Q: The target is the bacterial peptide methionine sulfoxide reductase MsrB.

Target sequence: MEKINKTDAEWREQLSPEAYRVTRQHGTERPFTNDNFPKADGTFLCVACGQPLFESDTKFESGSGWPSFYAPLAEEAVGETVDRSHGMTRTEVHCNRCAAHLGHVFPDGPKPTGLRYCINGAALTFEPEQG

Starting minibinder: QLLDILEEIWDIIEKYARKRGLKDPEIFRKFRKGMRKGAKEFGRLWIISIVENFASYLENEDLIERFLEEAEKVLNR

A: All structures and binding outcomes here are computed predictions about the interface, with no experiment behind them.

Q: What happens in the first step, K37R+E52L on the binder?

A: K37 rests against target E61, and E52 against target M88 and R90. The pair is predicted to diminish binding, so the starting design remains the baseline. Both new residues keep those partners, though binder F42 loses target G109. Removing a negative charge beside R90 may contribute.

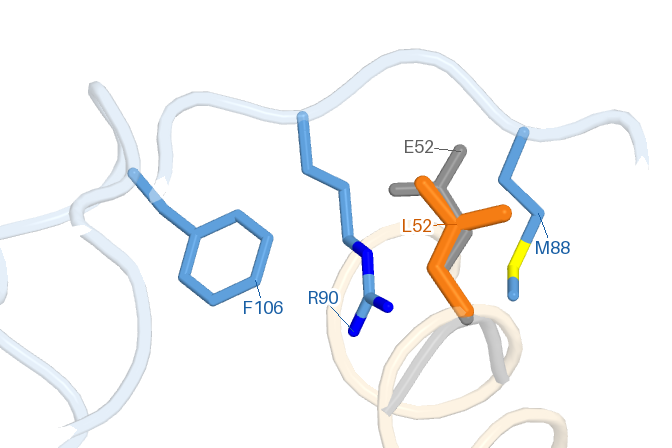
E52L beside target M88 and R90, with the old side chain gray, the new one orange and target residues blue. Only one of the repeated predictions is pictured each time, with dashes for its possible hydrogen bonds; the discussion ignores those that don't recur across predictions.

Q: What about F42M+E52R?

A: F42 lies across target F60, S62, G109 and P110, while E52 meets target M88 and R90. This is a predicted loss. Methionine keeps only S62, and R52 retains its neighbors. Thinner packing and a positive charge near R90 may outweigh a new contact between binder A55 and M88.

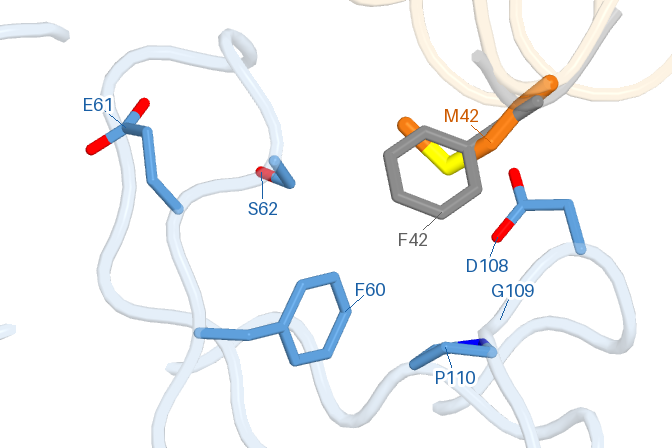
F42M among target F60, S62, G109 and P110.

Q: How does F31I+S49N fare?

A: F31 touches target P31 and F32; S49 touches target F106 and hydrogen-bonds to D108. The step is predicted to be beneficial and becomes the baseline. I31 and N49 keep the same interactions, so the contacts don't explain the gain, and neither mutation can be credited alone.

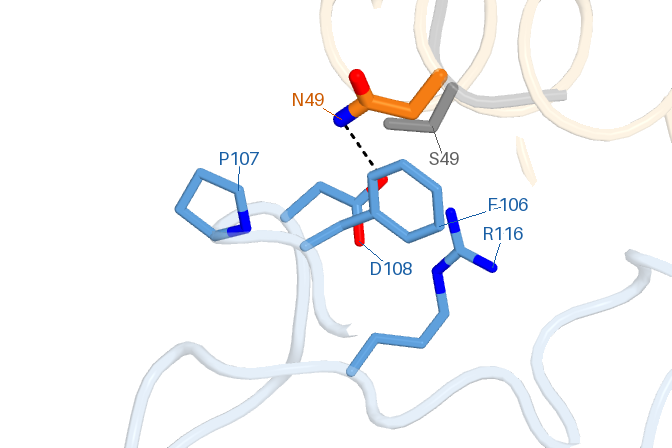
S49N beside target F106 and D108.

Q: And Y57H+E59P?

A: Y57 leans on target R30 and P31, and E59 forms a salt bridge with target R21. The result is a large predicted loss, with no reliable placement of the binder. Proline cannot make that bridge and restricts the loop's backbone, while histidine offers a smaller ring; either could matter.

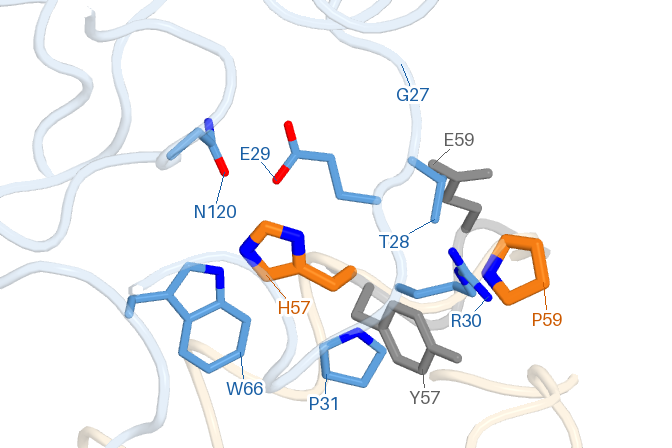
Y57H+E59P near target E29, R30 and P31.

Q: What does I31M+E59P do?

A: I31 sits against target P31 and F32, and E59 pairs with target R21. This is expected to hurt badly. M31 keeps only F32, and P59 has no lasting contact. Binder K30 also loses F32 and binder Y57 loses P31, suggesting that the surrounding patch loosens too.

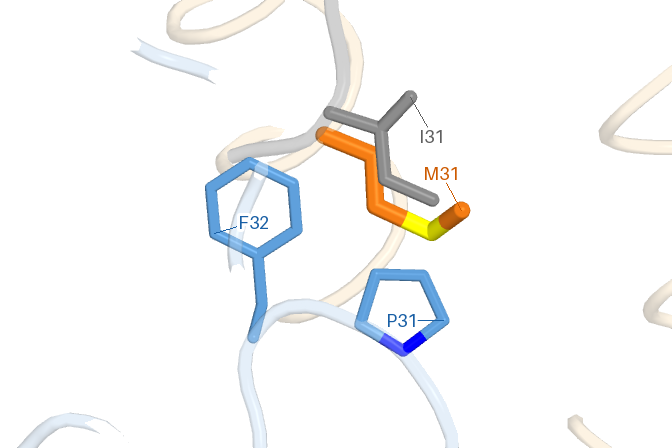
I31M beside target P31 and F32.

Q: Where does K37A+F42E lead?

A: In the binder's second helix, K37 meets target E61 and F42 covers target F60, S62 and P110. The pair is predicted to be strongly deleterious, and no dependable bound arrangement emerges. A charged glutamate probably suits that largely nonpolar patch poorly, though K37A may share the blame.

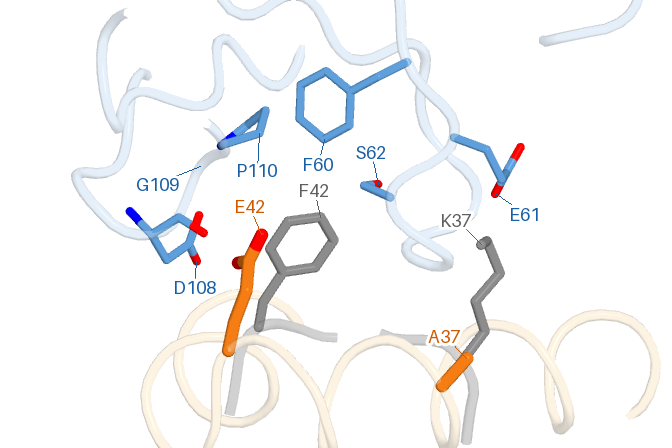
K37A+F42E overlaid on the baseline pose, near target F60, E61, S62 and P110.

Q: How about G34S+F42N?

A: G34 only grazes target F32 and G63, while F42 contacts target F60, S62 and P110. Binding is predicted to diminish sharply, and the binder's position becomes uncertain. Asparagine lacks the ring's nonpolar surface, and serine might crowd the space that glycine leaves.

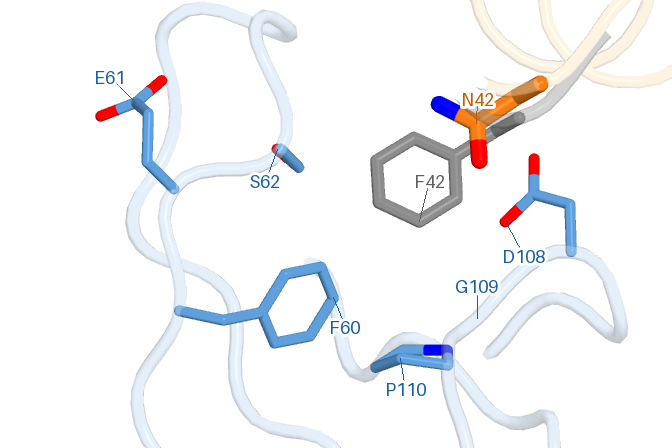
F42N near target F60, S62 and P110.

Q: What comes of E41H+F42Y?

A: E41 brushes target E61, next to F42 on target F60, S62 and P110. The predicted loss is large. H41 makes no stable contact, Y42 trades P110 for target G109, and binder K37 leaves target E61. Even an added hydroxyl may shift the ring, although its effect isn't isolated.

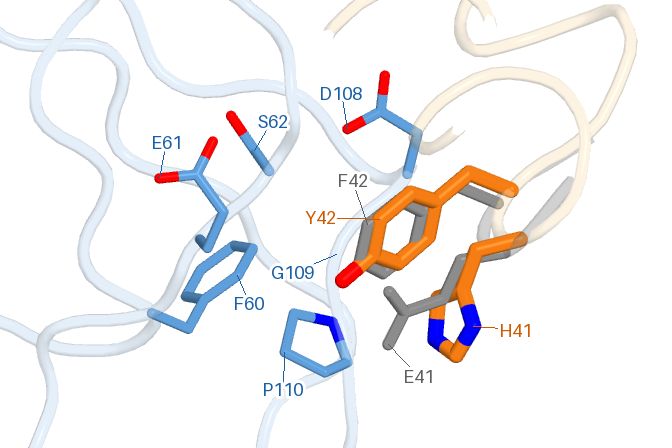
E41H+F42Y with target F60, E61, S62, G109 and P110.

Q: And K30I+E52K?

A: K30 touches target F32, and in this baseline E52 touches target M88. Together the mutations are expected to hurt considerably. I30 loses F32, binder K37 loses target E61, and K52 lies against target M88 and R90. Lost packing and repulsion from R90 are both plausible causes.

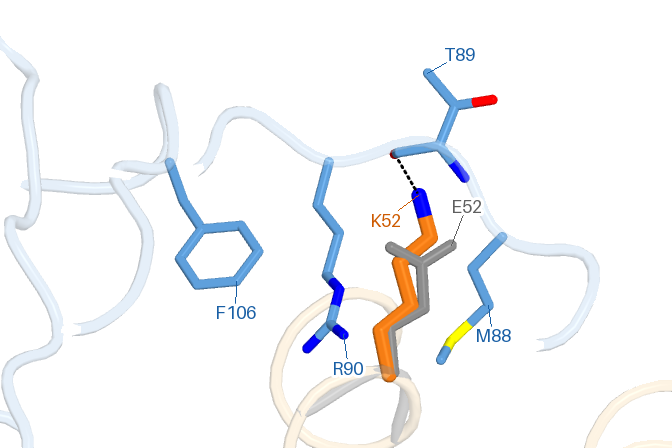
E52K beside target M88 and R90.

Q: What is predicted for E52W+I64H?

A: E52 contacts target M88, and I64, in the fourth helix, contacts target H86. This step is predicted to be deleterious. W52 reaches target M88 and R90, and H64 stays on H86, but binder E61 loses its hydrogen bond to H86, which may account for some of the cost.

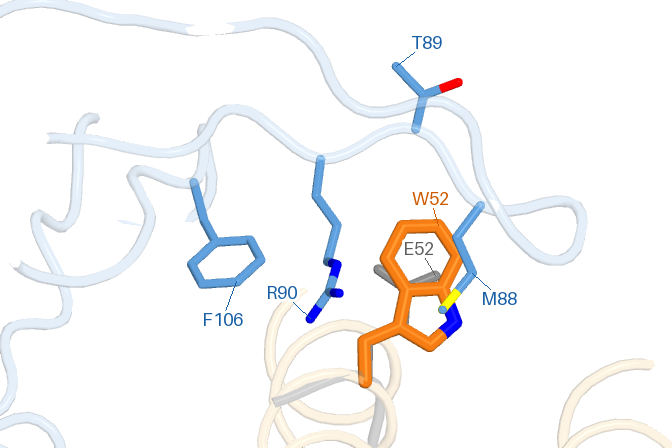
E52W near target M88 and R90.

Q: How does G38A+E52G turn out?

A: G38 just skims target S62, and E52 rests on target M88. The outcome is a predicted loss. A38 lightly touches target S62 and G63, and new hydrogen bonds join the G52 backbone to target R90, binder N53 to target R116, and binder E59 to the target T28 backbone. Binder R20 also escapes the like charge of target R21, while binder K37 loses target E61. These mostly favorable changes don't explain the result; glycine may destabilize the third helix.

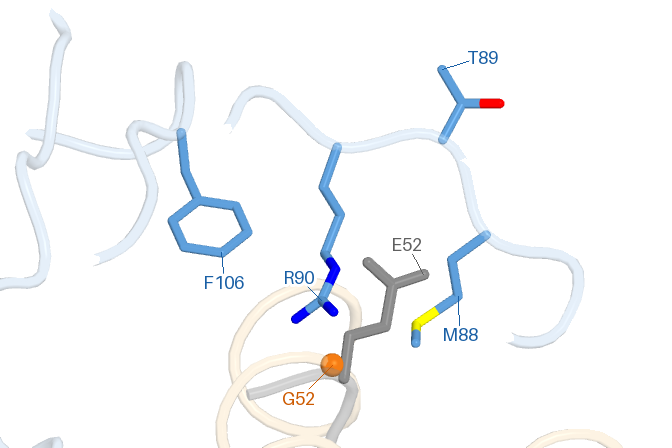
E52G with target M88 and R90.

Q: What about E59Y+L68V?

A: E59 bridges to target R21, and L68 lies against target M88. The pair is predicted to diminish binding greatly. V68 still reaches M88, but Y59 finds no steady partner. The missing salt bridge is a likely factor, as in both steps containing E59P.

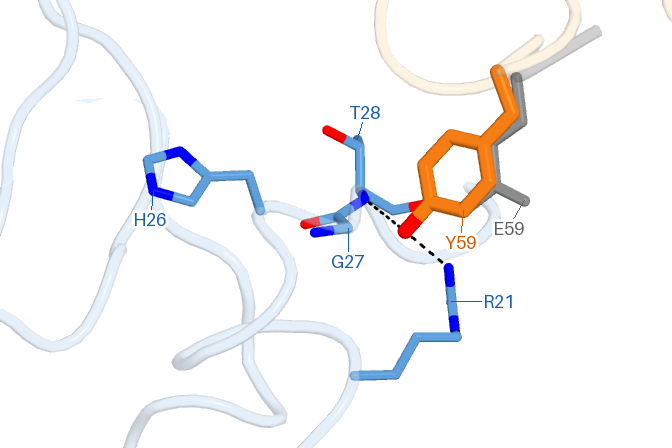
E59Y near target R21 and T28.

Q: What does E41R+N53E bring?

A: E41 scarcely reaches target E61, and N53 sits against target W66 and F106. This is predicted to boost binding, and both mutations join the baseline. R41 hydrogen-bonds to the backbone of target E61. E53 keeps its aromatic neighbors and adds packing on target C118, a salt bridge with R90 and a hydrogen bond to H104. A carboxylate seems well matched to those polar partners, though R41 may contribute too.

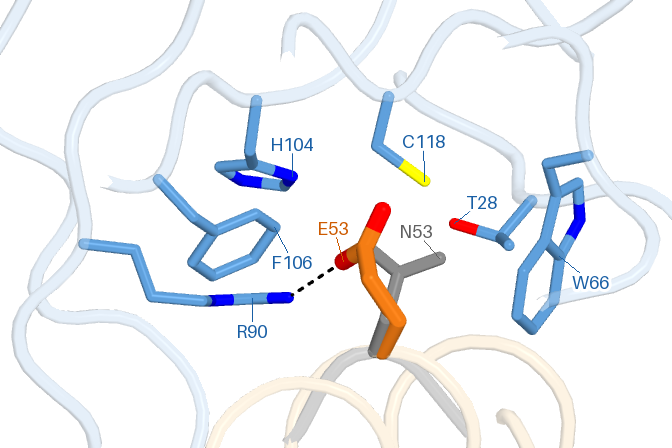
N53E among target W66, R90, H104, F106 and C118.

Q: And E53Y+L68Y?

A: E53 holds the network just described, and L68 touches target M88. A large predicted loss follows, without a trustworthy pose. Tyrosine cannot replace the salt bridge, and the bulky rings may not fit.

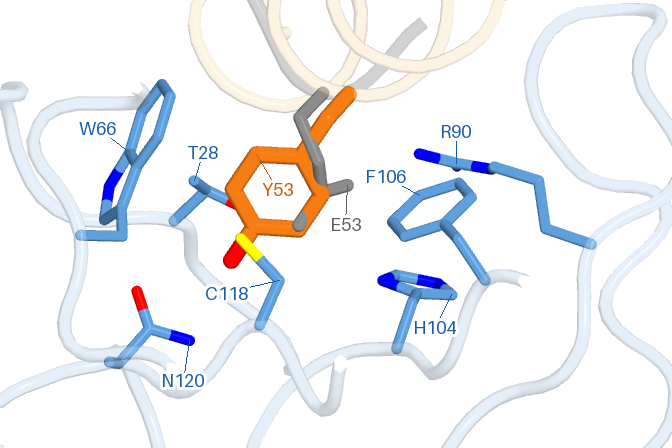
E53Y near target W66, R90 and H104.

Q: How does I50Q+E72R do?

A: I50 rests on target S64, while E72 has no consistent partner. The step is expected to help and becomes the new baseline. Q50 stays on S64 and hydrogen-bonds to its backbone, and R72 bonds to the backbone of target H86. These bonds may together outweigh the packing that binder F42, W46 and A55 lose with target S62, R116 and M88, respectively.

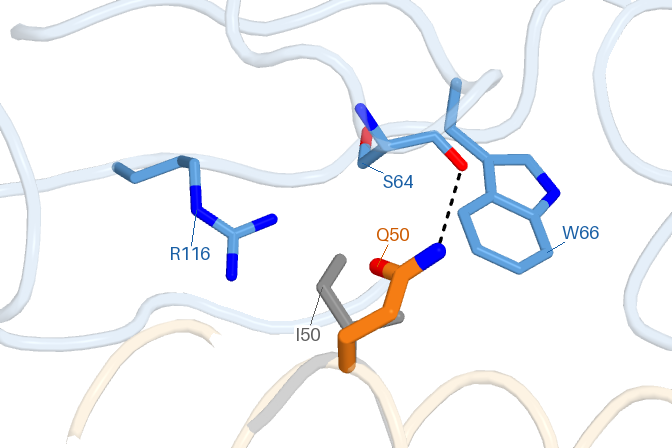
I50Q beside target S64, W66 and R116.

Q: What happens with S56D+K73E?

A: S56 touches target T28 and hydrogen-bonds to target R90; K73 makes no regular contact. The pair is predicted to be neutral, so the baseline stands. D56 keeps T28 and forms a salt bridge with R90, binder E53 adds packing on target H104, and E73 remains unengaged. Since E53 already pairs with R90, another acid may add little.

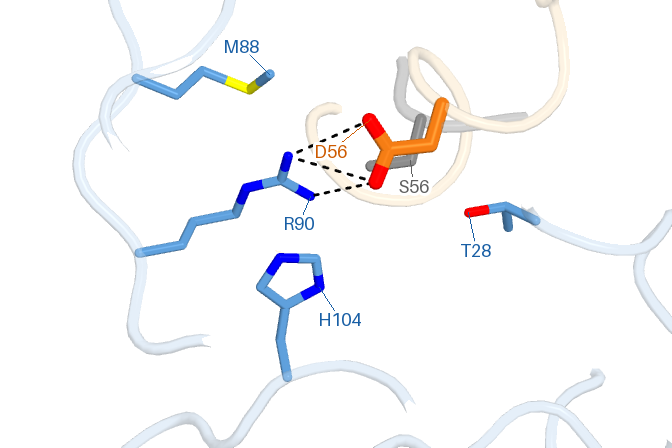
S56D with target T28, M88, R90 and H104.

Q: And with S56D+F67Y?

A: S56 again starts on target T28 and R90, and F67 has no steady contact with the target. This combination is predicted to be deleterious. D56 makes the same bridge and Y67 gains no partner, while binder W46 and E61 add packing on target R116 and H86, respectively. The contacts offer no explanation, but the previous step points toward F67Y, perhaps acting through the binder's own fold.

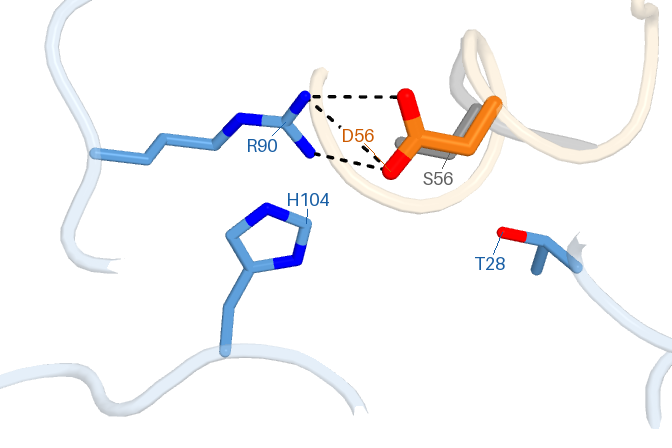
S56D beside target T28, R90 and H104.

Q: What about N49Q+I64V?

A: N49 touches target F106 and hydrogen-bonds to D108, and I64 meets target H86. The change is expected to hurt. Q49 touches both partners but loses the hydrogen bond, and V64 remains on H86. Glutamine may be too long for that bond, and valine offers less surface.

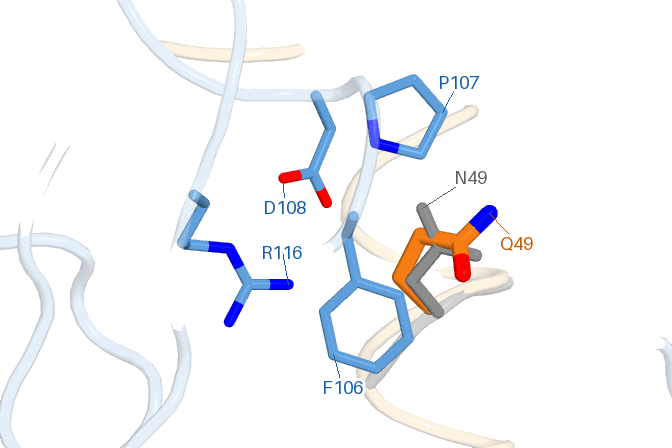
N49Q near target F106 and D108.

Q: How does S56D+E69R compare?

A: S56 engages target T28 and R90, while E69 has no lasting target contact. Predicted binding is essentially unchanged, and the baseline stays. D56 again bridges to R90, binder E53 packs against target H104, and R69 finds no partner. The extra salt bridge again seems to offer no more than serine's hydrogen bond.

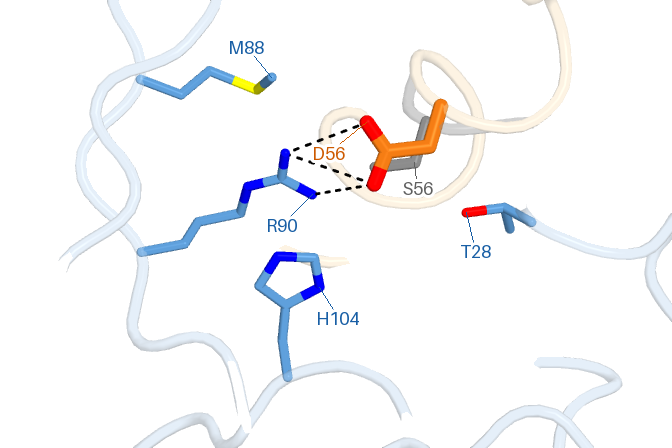
S56D among target T28, M88, R90 and H104.

Q: Which design comes out best overall?

A: The one carrying F31I+E41R+S49N+I50Q+N53E+E72R. It shows a large predicted gain over the start, with a confidently modelled interface.

Final sequence: QLLDILEEIWDIIEKYARKRGLKDPEIFRKIRKGMRKGAKRFGRLWIINQVEEFASYLENEDLIERFLEEARKVLNR

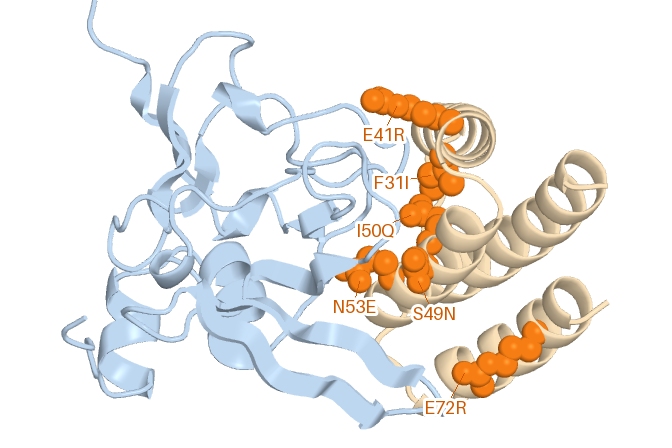
The whole final complex, with the target pale blue, the binder pale orange and side chains that differ from the start as orange spheres.

Q: What does this target want from a binder?

A: The predictions favor a third helix with well-placed polar groups: glutamate at 53 for target R90 and H104, a short hydrogen-bonding residue at 49 for target D108, and glutamine at 50 for the target S64 backbone. Serine or aspartate serves at 56. On the flanking helices, they favor arginines at 41 and 72, which reach the backbone at target E61 and H86.

Packing comes from binder I31 and Y57 around target P31, F42 on target F60 and P110, and I64 and L68 around target H86 and M88. Binder W46, never varied, lies along target S62 to S64.

The predictions also favor keeping phenylalanine at 42, glutamate at 52 near target R90, and glutamate at 59 opposite target R21, since every step replacing one is a predicted loss. They disfavor proline at 59, tyrosine at 53 and glutamine at 49, and give no reward for an extra salt bridge at 56. Because the mutations come in pairs, each preference at a single position remains an inference.